Biochemist: Let's begin with the two sequences. The target is a transcriptional regulator from Xanthomonadaceae, possibly only one domain of it.
Target sequence: MVLTIGINMVFTIPMNPVEHAIEILGSAAALARACHQKPQAITRWRRSGRVPAHHAAAIESATGGTVSRHALRPDVFGAASDTQEVA
Starting binder, 83 residues: NNPNEPSEEEKEVVKEVVKYVEEELKDFGVEIGWDIEGFTYIILVYHKGMQIQVTLDFRGLSLEILREAGREIVRRLKEALLA

Modelled complex:
Amino acid sequence: MVLTIGINMVFTIPMNPVEHAIEILGSAAALARACHQKPQAITRWRRSGRVPAHHAAAIESATGGTVSRHALRPDVFGAASDTQEVA
Amino acid sequence: NNPNEPSEEEKEVVKEVVKYVEEELKDFGVEIGWDIEGFTYIILVYHKGMQIQVTLDFRGLSLEILREAGREIVRRLKEALLA
Repeated sequence: MVLTIGINMVFTIPMNPVEHAIEILGSAAALARACHQKPQAITRWRRSGRVPAHHAAAIESATGGTVSRHALRPDVFGAASDTQEVA
Repeated sequence: NNPNEPSEEEKEVVKEVVKYVEEELKDFGVEIGWDIEGFTYIILVYHKGMQIQVTLDFRGLSLEILREAGREIVRRLKEALLA
């Protein structure tokens, strides 16, 4: 019997708002501190490109509005491309 | 024993695998994060602006096979990082 080990590898150049927030804040640890979260939560956010909606405003504020809550959770706050507001 | 969640032993072996992967890659100039989602082990490796996402579905795998998977993950990651 041959068992196939289910290993999958995906290569990307991440272009999501979570990575943008980390760049602005200087580190994933800085993002974790801004949201009062453990590092593992940041790994989850970096993988998905999204944050829990209640953290979106804190990240927007911490990035000086550069990374908006609309970019972080368009499903909750509406898509950034449909608005002229700076969050 | 909850069949919809990994056992504590499975979780501990996955953590052992994480440490092994981190140790084997420590000199490759990478940032590594990990998570477990249900029966899926997830590793994120960041290298020179690239993200490598490794996932392993470990449902139903023996602990010996989980350790073998860790060695295979390292082999594939090293191959990718040296390419």
How does this binder sit on the target?

Structural biologist: Everything we discuss, structures and outcomes alike, is computed by a prediction model; no assay has measured any of it. In the model, the binder's third strand lies along the target strand from Ile7 to Thr12, and the two backbones pair. Binder Met50, Ile52 and Val54 pack on target Phe11 and Met9, while the binder's second helix covers Ile5, Ile7 and Met9. The binder's first two strands face a target helix rich in arginine. There, binder Glu31, Asp35 and Glu37 form salt bridges with target Arg46, Arg44 and Arg47, and binder Tyr46 reaches target Glu19 and Arg46.

Biochemist: The first trial is Gln53Met, on the binder's third strand. What does Gln53 do beforehand?

Structural biologist: Its backbone pairs with the backbone of target Val10, and its side chain makes no steady contact. With Met53, predicted binding is essentially unchanged, so the starting design remains the running best. The backbone pairing survives. That probably explains the result, since a backbone hydrogen bond depends little on which side chain is attached.

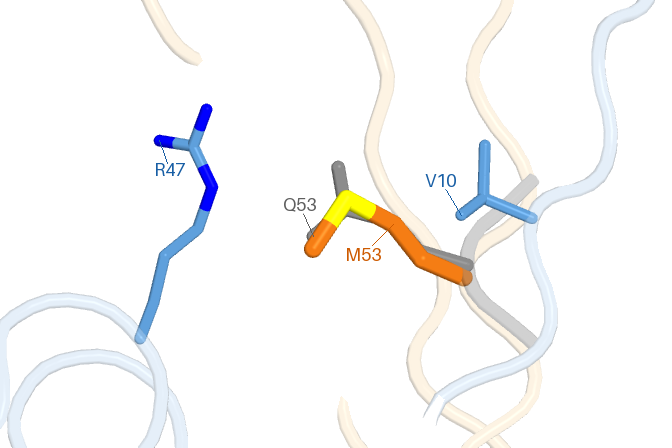
Gln53Met on the binder, with the old side chain in gray, the new one in orange, and target Val10 and Arg47 in blue. Dashes in these pictures mark polar contacts in a single prediction; the description keeps to bonds found in a majority of the models.

Biochemist: Next, two changes on that strand together: Gln51Arg and Gln53Glu. Gln51 pairs with the backbone of target Thr12, forms a further hydrogen bond to Thr12 and packs on Pro14.

Structural biologist: The pair is predicted to bind better, and it becomes the running best. Arg51 keeps the backbone pairing and the packing on Pro14, and its side chain now hydrogen-bonds to the backbone of target Arg46. Glu53 keeps its pairing with Val10 and adds a salt bridge with Arg47. A negative side chain near a positive one is a likely source of some of the gain, but the two changes came together, so the credit can't be divided.

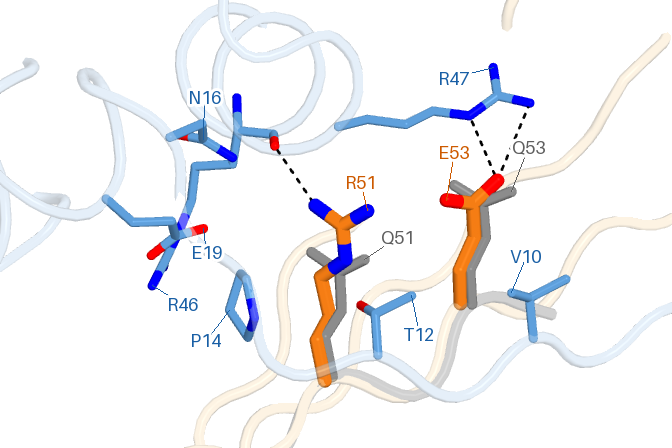
Gln51Arg and Gln53Glu on the binder, near target Val10, Thr12, Pro14, Asn16, Glu19, Arg46 and Arg47.

Biochemist: With Arg51 and Glu53 in place, the next trial is Glu31Arg, on the first strand. Glu31 holds a salt bridge with target Arg46. What follows when its charge is reversed?

Structural biologist: The modelled interaction gets weaker, and the running best stays. Arg31 finds no steady partner on the target, although binder Met50 picks up some packing on Ile13. The likely reason is charge: arginine facing arginine repels where glutamate attracted.

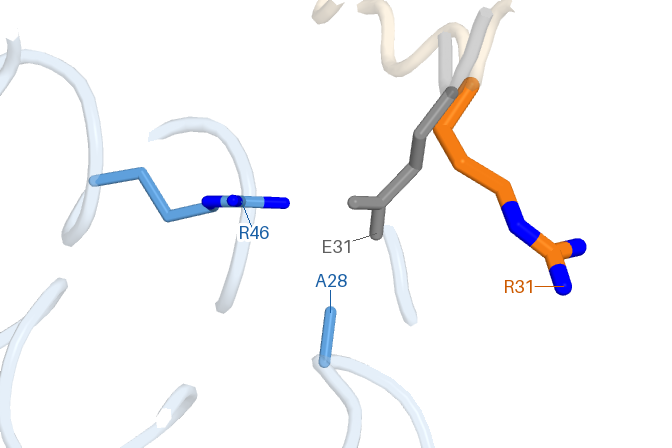
Glu31Arg on the binder, with target Ala28 and Arg46.

Biochemist: Now Asp35Ser with Ile36Lys, neighbors on the first strand. Asp35 looks busy.

Structural biologist: It is: a hydrogen bond to target Gln40, and both packing and a salt bridge with Arg44. Ile36 only grazes Arg44. Together the changes are strongly disfavored by the calculation, and the running best is kept. The model no longer settles on a definite placement, so there are no new contacts to read. A lysine beside this arginine-rich surface adds unwelcome positive charge, which may contribute, but the trial can't separate the two changes.

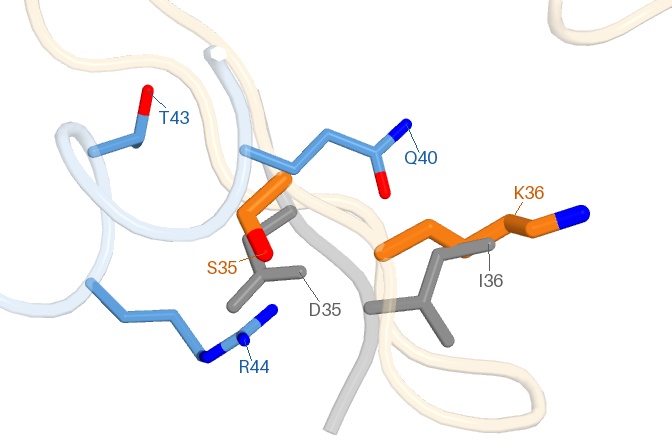
Asp35Ser and Ile36Lys on the binder, with target Gln40, Thr43 and Arg44.

Biochemist: Back to position 31, this time with Glu31Lys. The salt bridge with target Arg46 is again what's at stake. Does lysine fare differently from arginine?

Structural biologist: It fares worse still. Binding is predicted to be severely impaired, and the running best is unchanged. No reliable arrangement emerges, so the lysine's surroundings can't be described. The same inference fits both variants: a positive side chain is poorly matched to Arg46. Why lysine should do more harm than arginine, the contacts don't say.

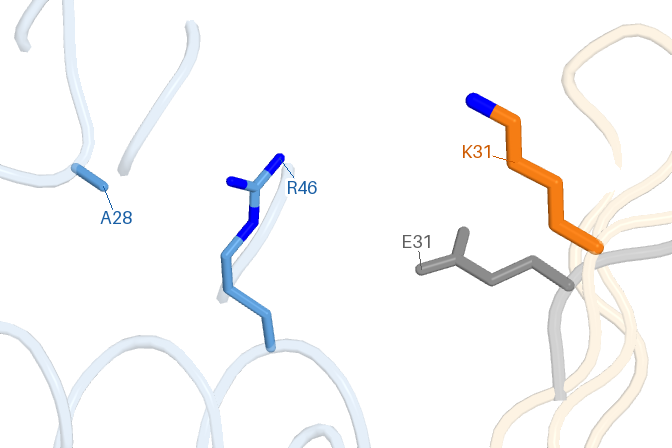
Glu31Lys on the binder, with target Ala28 and Arg46.

Biochemist: Then Arg51Ser, which removes one of the side chains carried forward earlier. Arg51 packs on target Pro14 and hydrogen-bonds to the backbone of Arg46, besides its own backbone pairing with Thr12.

Structural biologist: Predicted binding is greatly reduced, so Arg51 stays in the running best. The interface loses its definition in the model. Serine is probably too short to replace what the arginine side chain does at Pro14 and Arg46.

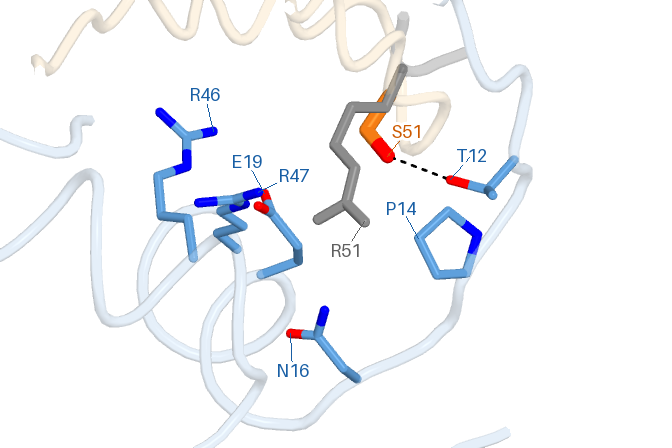
Arg51Ser on the binder, near target Thr12, Pro14, Asn16, Glu19, Arg46 and Arg47.

Biochemist: The second strand is next, with Leu44Trp. Leu44 packs on target Thr43, Arg46 and Arg47. Could a larger aromatic side chain cover more of them?

Structural biologist: The model says no: the change is predicted to bind far worse, and the running best stands. No trustworthy contacts remain for Trp44. Since both side chains are largely nonpolar, size is the likelier problem, with tryptophan too bulky for the space leucine fills.

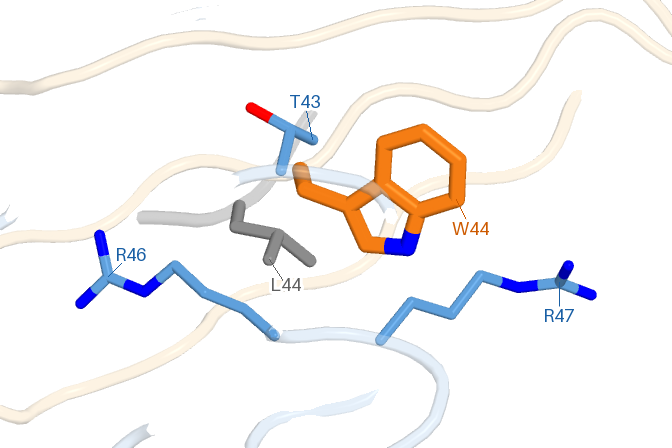
Leu44Trp on the binder, with target Thr43, Arg46 and Arg47.

Biochemist: Asp35Glu is a gentler change at position 35. It keeps the negative charge and lengthens the side chain. Asp35 bonds to target Gln40 and both packs on and salt-bridges Arg44.

Structural biologist: Even so, it is predicted to impair binding, and Asp35 is retained. Glu35 forms salt bridges with both Arg44 and Arg47, yet the hydrogen bond to Gln40 goes. Nearby, binder Trp34 loses its backbone hydrogen bond to Thr43, and Tyr46 loses its hydrogen bonds to Glu19 and Arg46. The longer side chain probably disturbs its neighbors, and one more salt bridge doesn't make up for that.

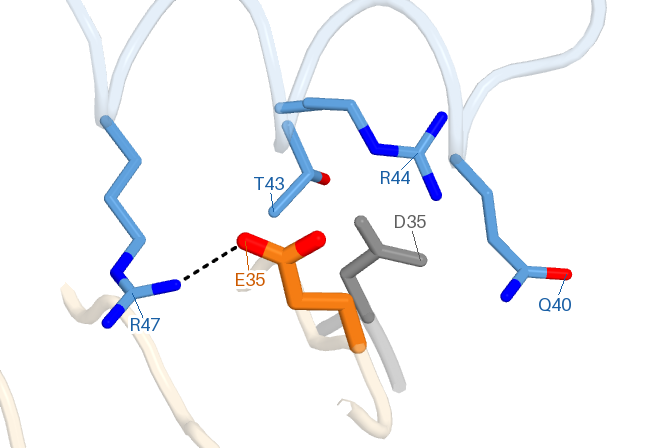
Asp35Glu on the binder, with target Gln40, Thr43, Arg44 and Arg47.

Biochemist: Over to the second helix, for Leu77Phe. In the running best, Leu77 makes only light contact with target Met9.

Structural biologist: The modelled interaction weakens with this change, so Leu77 stays. That is surprising from the contacts alone: Phe77 packs properly on Met9, and binder Ile52 now does too. The one visible loss is binder Tyr46's packing on Glu19. These contacts don't really explain the result. They do show that more contact at one spot needn't mean a better predicted interface.

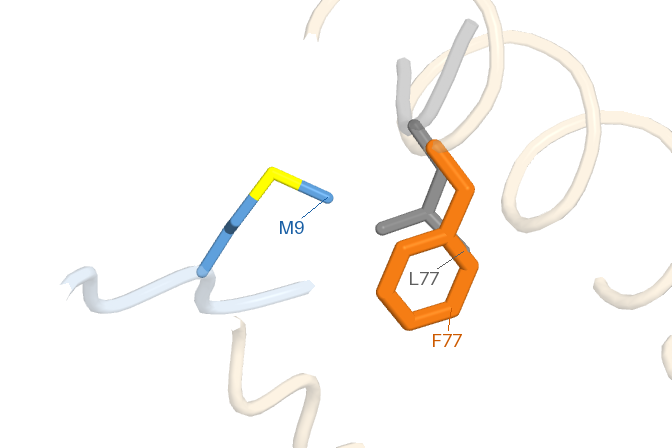
Leu77Phe on the binder, with target Met9.

Biochemist: Ala69Leu is on the same helix. Ala69 just brushes target Ile5 and Ile7, so leucine offers more greasy surface.

Structural biologist: And it does pack on both isoleucines. Still, predicted binding is about the same, and the running best doesn't change. Perhaps extra hydrophobic contact at this edge of the interface counts for little.

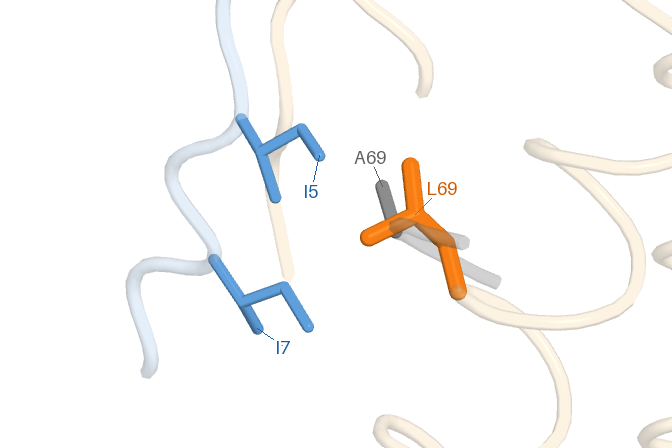
Ala69Leu on the binder, with target Ile5 and Ile7.

Biochemist: The next trial combines Ile42Gln on the second strand with Arg51Leu on the third. Ile42 packs on target Arg47, and Arg51 has the roles at Thr12, Pro14 and Arg46 we've already described.

Structural biologist: The combination is heavily disfavored by the calculation, and neither change is carried forward. The model gives no dependable placement. Leucine can't form the side-chain hydrogen bond that arginine makes to the Arg46 backbone, which agrees with the serine trial. Glutamine at position 42 may also contribute, and nothing here isolates it.

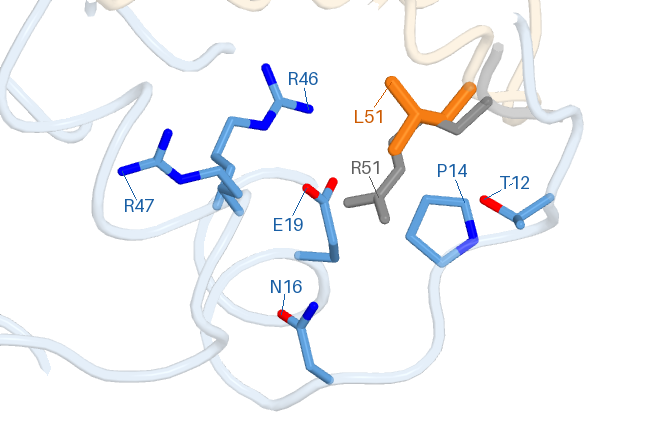
Arg51Leu on the binder, near target Thr12, Pro14, Asn16, Glu19, Arg46 and Arg47.

Biochemist: Leu56Tyr and Asp57Glu come together at the end of the third strand. Leu56 packs on target Ile5, and Asp57 lightly touches Gly6.

Structural biologist: Predicted binding holds level, so the running best remains. Tyr56 moves its packing to Gly6 and Ile7, while Glu57 still only skims Gly6. Elsewhere, binder Ile65 gains packing on Leu3, and Arg76 on Thr4. It looks like an exchange of one set of modest contacts for another.

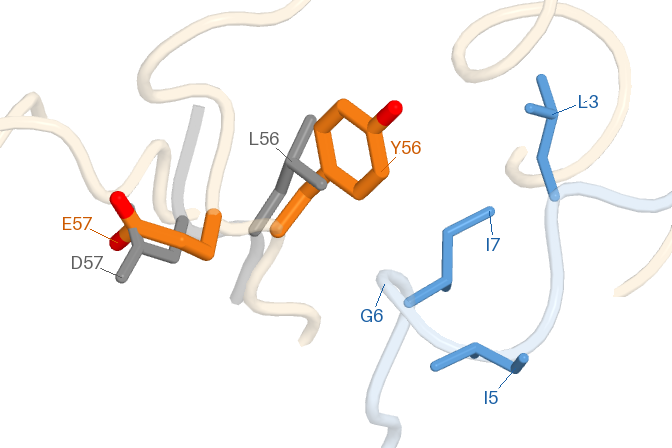
Leu56Tyr and Asp57Glu on the binder, with target Leu3, Ile5, Gly6 and Ile7.

Biochemist: Ile52Leu seems almost conservative. Ile52 packs on target Phe11 from the middle of the third strand.

Structural biologist: The predicted effect is anything but small: binding is much worse, and Ile52 is kept. The model loses a clear arrangement. Both residues are nonpolar and similar in size, so greasiness can't be the explanation. Their different branching may matter in this packed spot, but that is a tentative reading.

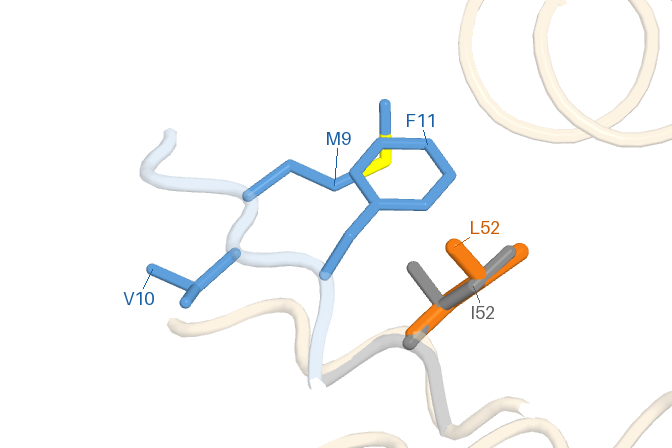
Ile52Leu on the binder, with target Met9, Val10 and Phe11.

Biochemist: Now His47Tyr on the second strand with Ile65Glu on the second helix. His47 has no steady target contact, while Ile65 packs on target Ile5.

Structural biologist: This pair is predicted to improve binding and becomes the new running best. The contacts don't explain why. Tyr47 touches nothing steadily on the target, and Glu65 gives up the packing on Ile5. The benefit may lie within the binder itself, but contacts with the target can't show that, nor which change matters.

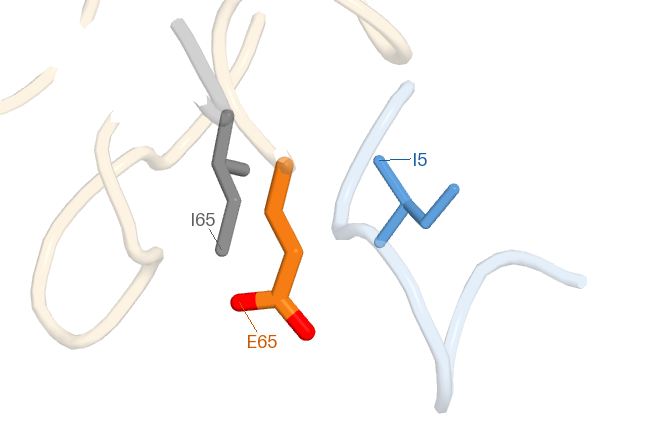
Ile65Glu on the binder, with target Ile5.

Biochemist: With Tyr47 and Glu65 now included, position 35 returns as Asp35Ala. In this running best, Asp35 packs on target Arg44 and forms a salt bridge with it. Alanine gives up that charge altogether.

Structural biologist: Yet the change is strongly favored by the calculation, and Ala35 joins the running best. Ala35 packs on Gln40, Thr43 and Arg44. Next to it, the backbone of binder Ile36 gains hydrogen bonds to Gln40 and Arg44, and binder Ile52 also packs on Met9. A small, nonpolar side chain probably lets the strand and helix fit together more closely, which would outweigh the lost salt bridge. That also fits the poorer result with the longer glutamate. Serine is small too, but it was tried only alongside Ile36Lys, so it remains unjudged.

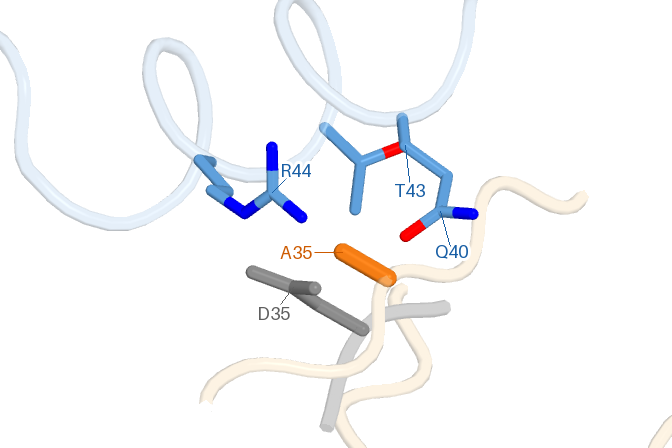
Asp35Ala on the binder, with target Gln40, Thr43 and Arg44.

Biochemist: Next come Glu37Asp, on the first strand, and Glu68His, on the second helix. Glu37 now only grazes target Arg44 and Arg47, and Glu68 has no steady contact.

Structural biologist: Together they are predicted to bind worse, so both glutamates stay. Asp37 still brushes Arg44 but no longer reaches Arg47, and His68 remains without a partner. The shorter acid may simply have less reach, though the histidine could share the blame.

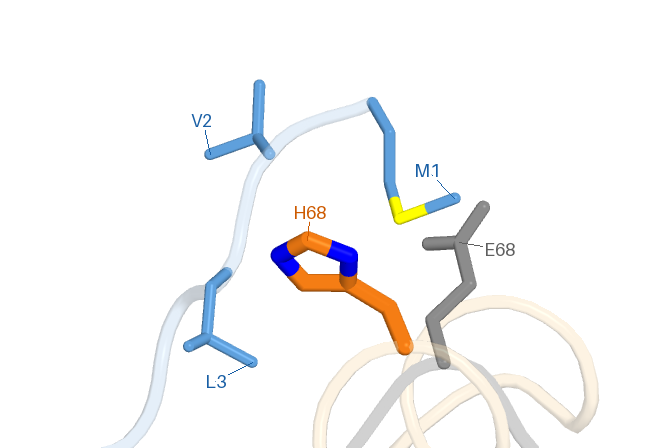
Glu68His on the binder, with target Met1, Val2 and Leu3.

Biochemist: Glu53Trp returns to the third strand. Glu53 pairs with the backbone of target Val10, and its side chain packs on Arg47 and forms a salt bridge with it.

Structural biologist: Predicted binding drops sharply, and Glu53 holds its place. No usable contacts come out of the model. Tryptophan can't supply the negative charge, and it is much bulkier. Bulk may matter more, since uncharged methionine did no harm when it replaced glutamine here.

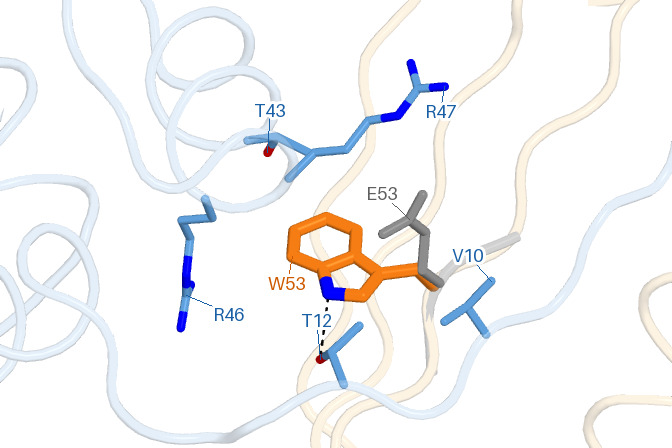
Glu53Trp on the binder, near target Val10, Thr12, Thr43, Arg46 and Arg47.

Biochemist: Leu61Met sits in a binder loop, where Leu61 has no steady contact with the target.

Structural biologist: This one leaves predicted binding roughly where it was, and the running best carries on unaltered. Met61 lightly touches Ile5, while binder Met50 loses its packing on Phe11. Neither shift seems to count for much in the prediction.

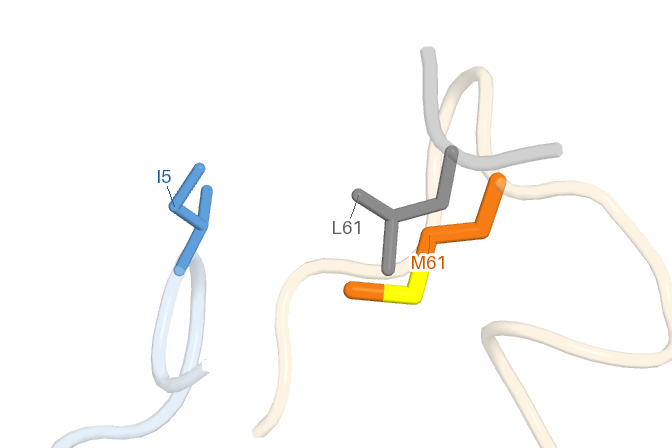
Leu61Met on the binder, with target Ile5.

Biochemist: Next, Glu31Ile and Thr55Tyr, together. Glu31 has its salt bridge with target Arg46, and the backbone of Thr55 pairs with that of Asn8.

Structural biologist: The two are predicted to bind far worse, and neither is adopted. Again the model finds no settled interface. Isoleucine can't form the salt bridge, which fits the arginine and lysine results at position 31. Tyrosine's part in the loss stays unknown.

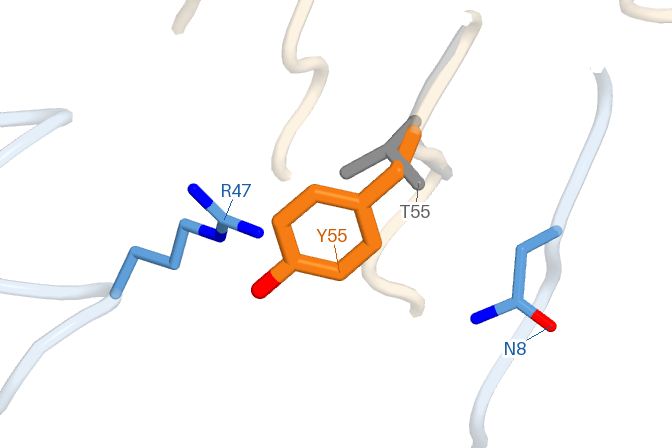
Thr55Tyr on the binder, laid onto the earlier design's pose, with target Asn8 and Arg47.

Biochemist: So which design stands at the end?

Structural biologist: The one carrying Asp35Ala, His47Tyr, Gln51Arg, Gln53Glu and Ile65Glu. It is predicted to bind far better than the starting design, and the model is confident about its interface.
Final binder: NNPNEPSEEEKEVVKEVVKYVEEELKDFGVEIGWAIEGFTYIILVYYKGMRIEVTLDFRGLSLEELREAGREIVRRLKEALLA

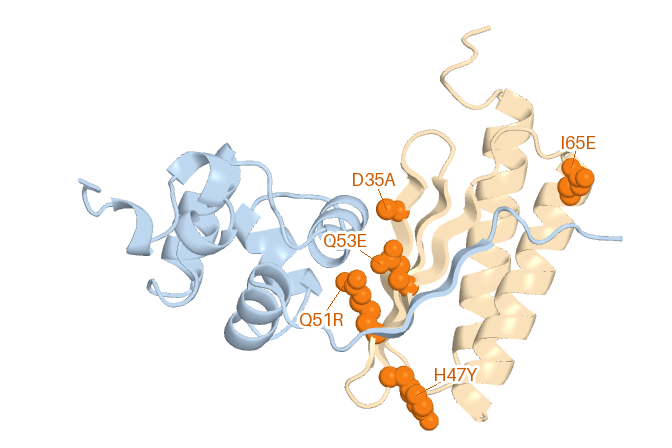
The whole final complex, with the target in pale blue, the binder in pale orange, and the side chains that differ from the start as orange spheres.

Biochemist: What, then, does this target want from a binder?

Structural biologist: The predictions favor a strand that pairs with the target backbone from Gly6 to Thr12, with nonpolar side chains over Met9 and Phe11. Ile52 is the sensitive position there, since even leucine is strongly disfavored. Beside that strand, the target's arginines call for negative charge at particular places: Glu31 for Arg46 and Glu53 for Arg47. Positive residues at position 31 are disfavored, and so is tryptophan at 53.

Biochemist: But negative charge isn't the answer everywhere.

Structural biologist: No. At position 35, against Gln40, Thr43 and Arg44, small and nonpolar alanine is favored over either acid. At position 51, a long side chain that can hydrogen-bond suits the site. Arginine arrived together with Glu53, so its own gain isn't isolated, but replacing it with serine is strongly disfavored. Leucine at 44 suits Thr43, Arg46 and Arg47 better than tryptophan does.

Biochemist: And the second helix?

Structural biologist: It lies over Ile5, Ile7 and Met9, and adding bulk there brings no predicted gain: leucine at 69 is neutral, and phenylalanine at 77 is disfavored. Position 65 can apparently give up its greasy contact, though glutamate was tried there only alongside Tyr47. Overall, the predictions favor matching charge and size at each position over simply adding contacts.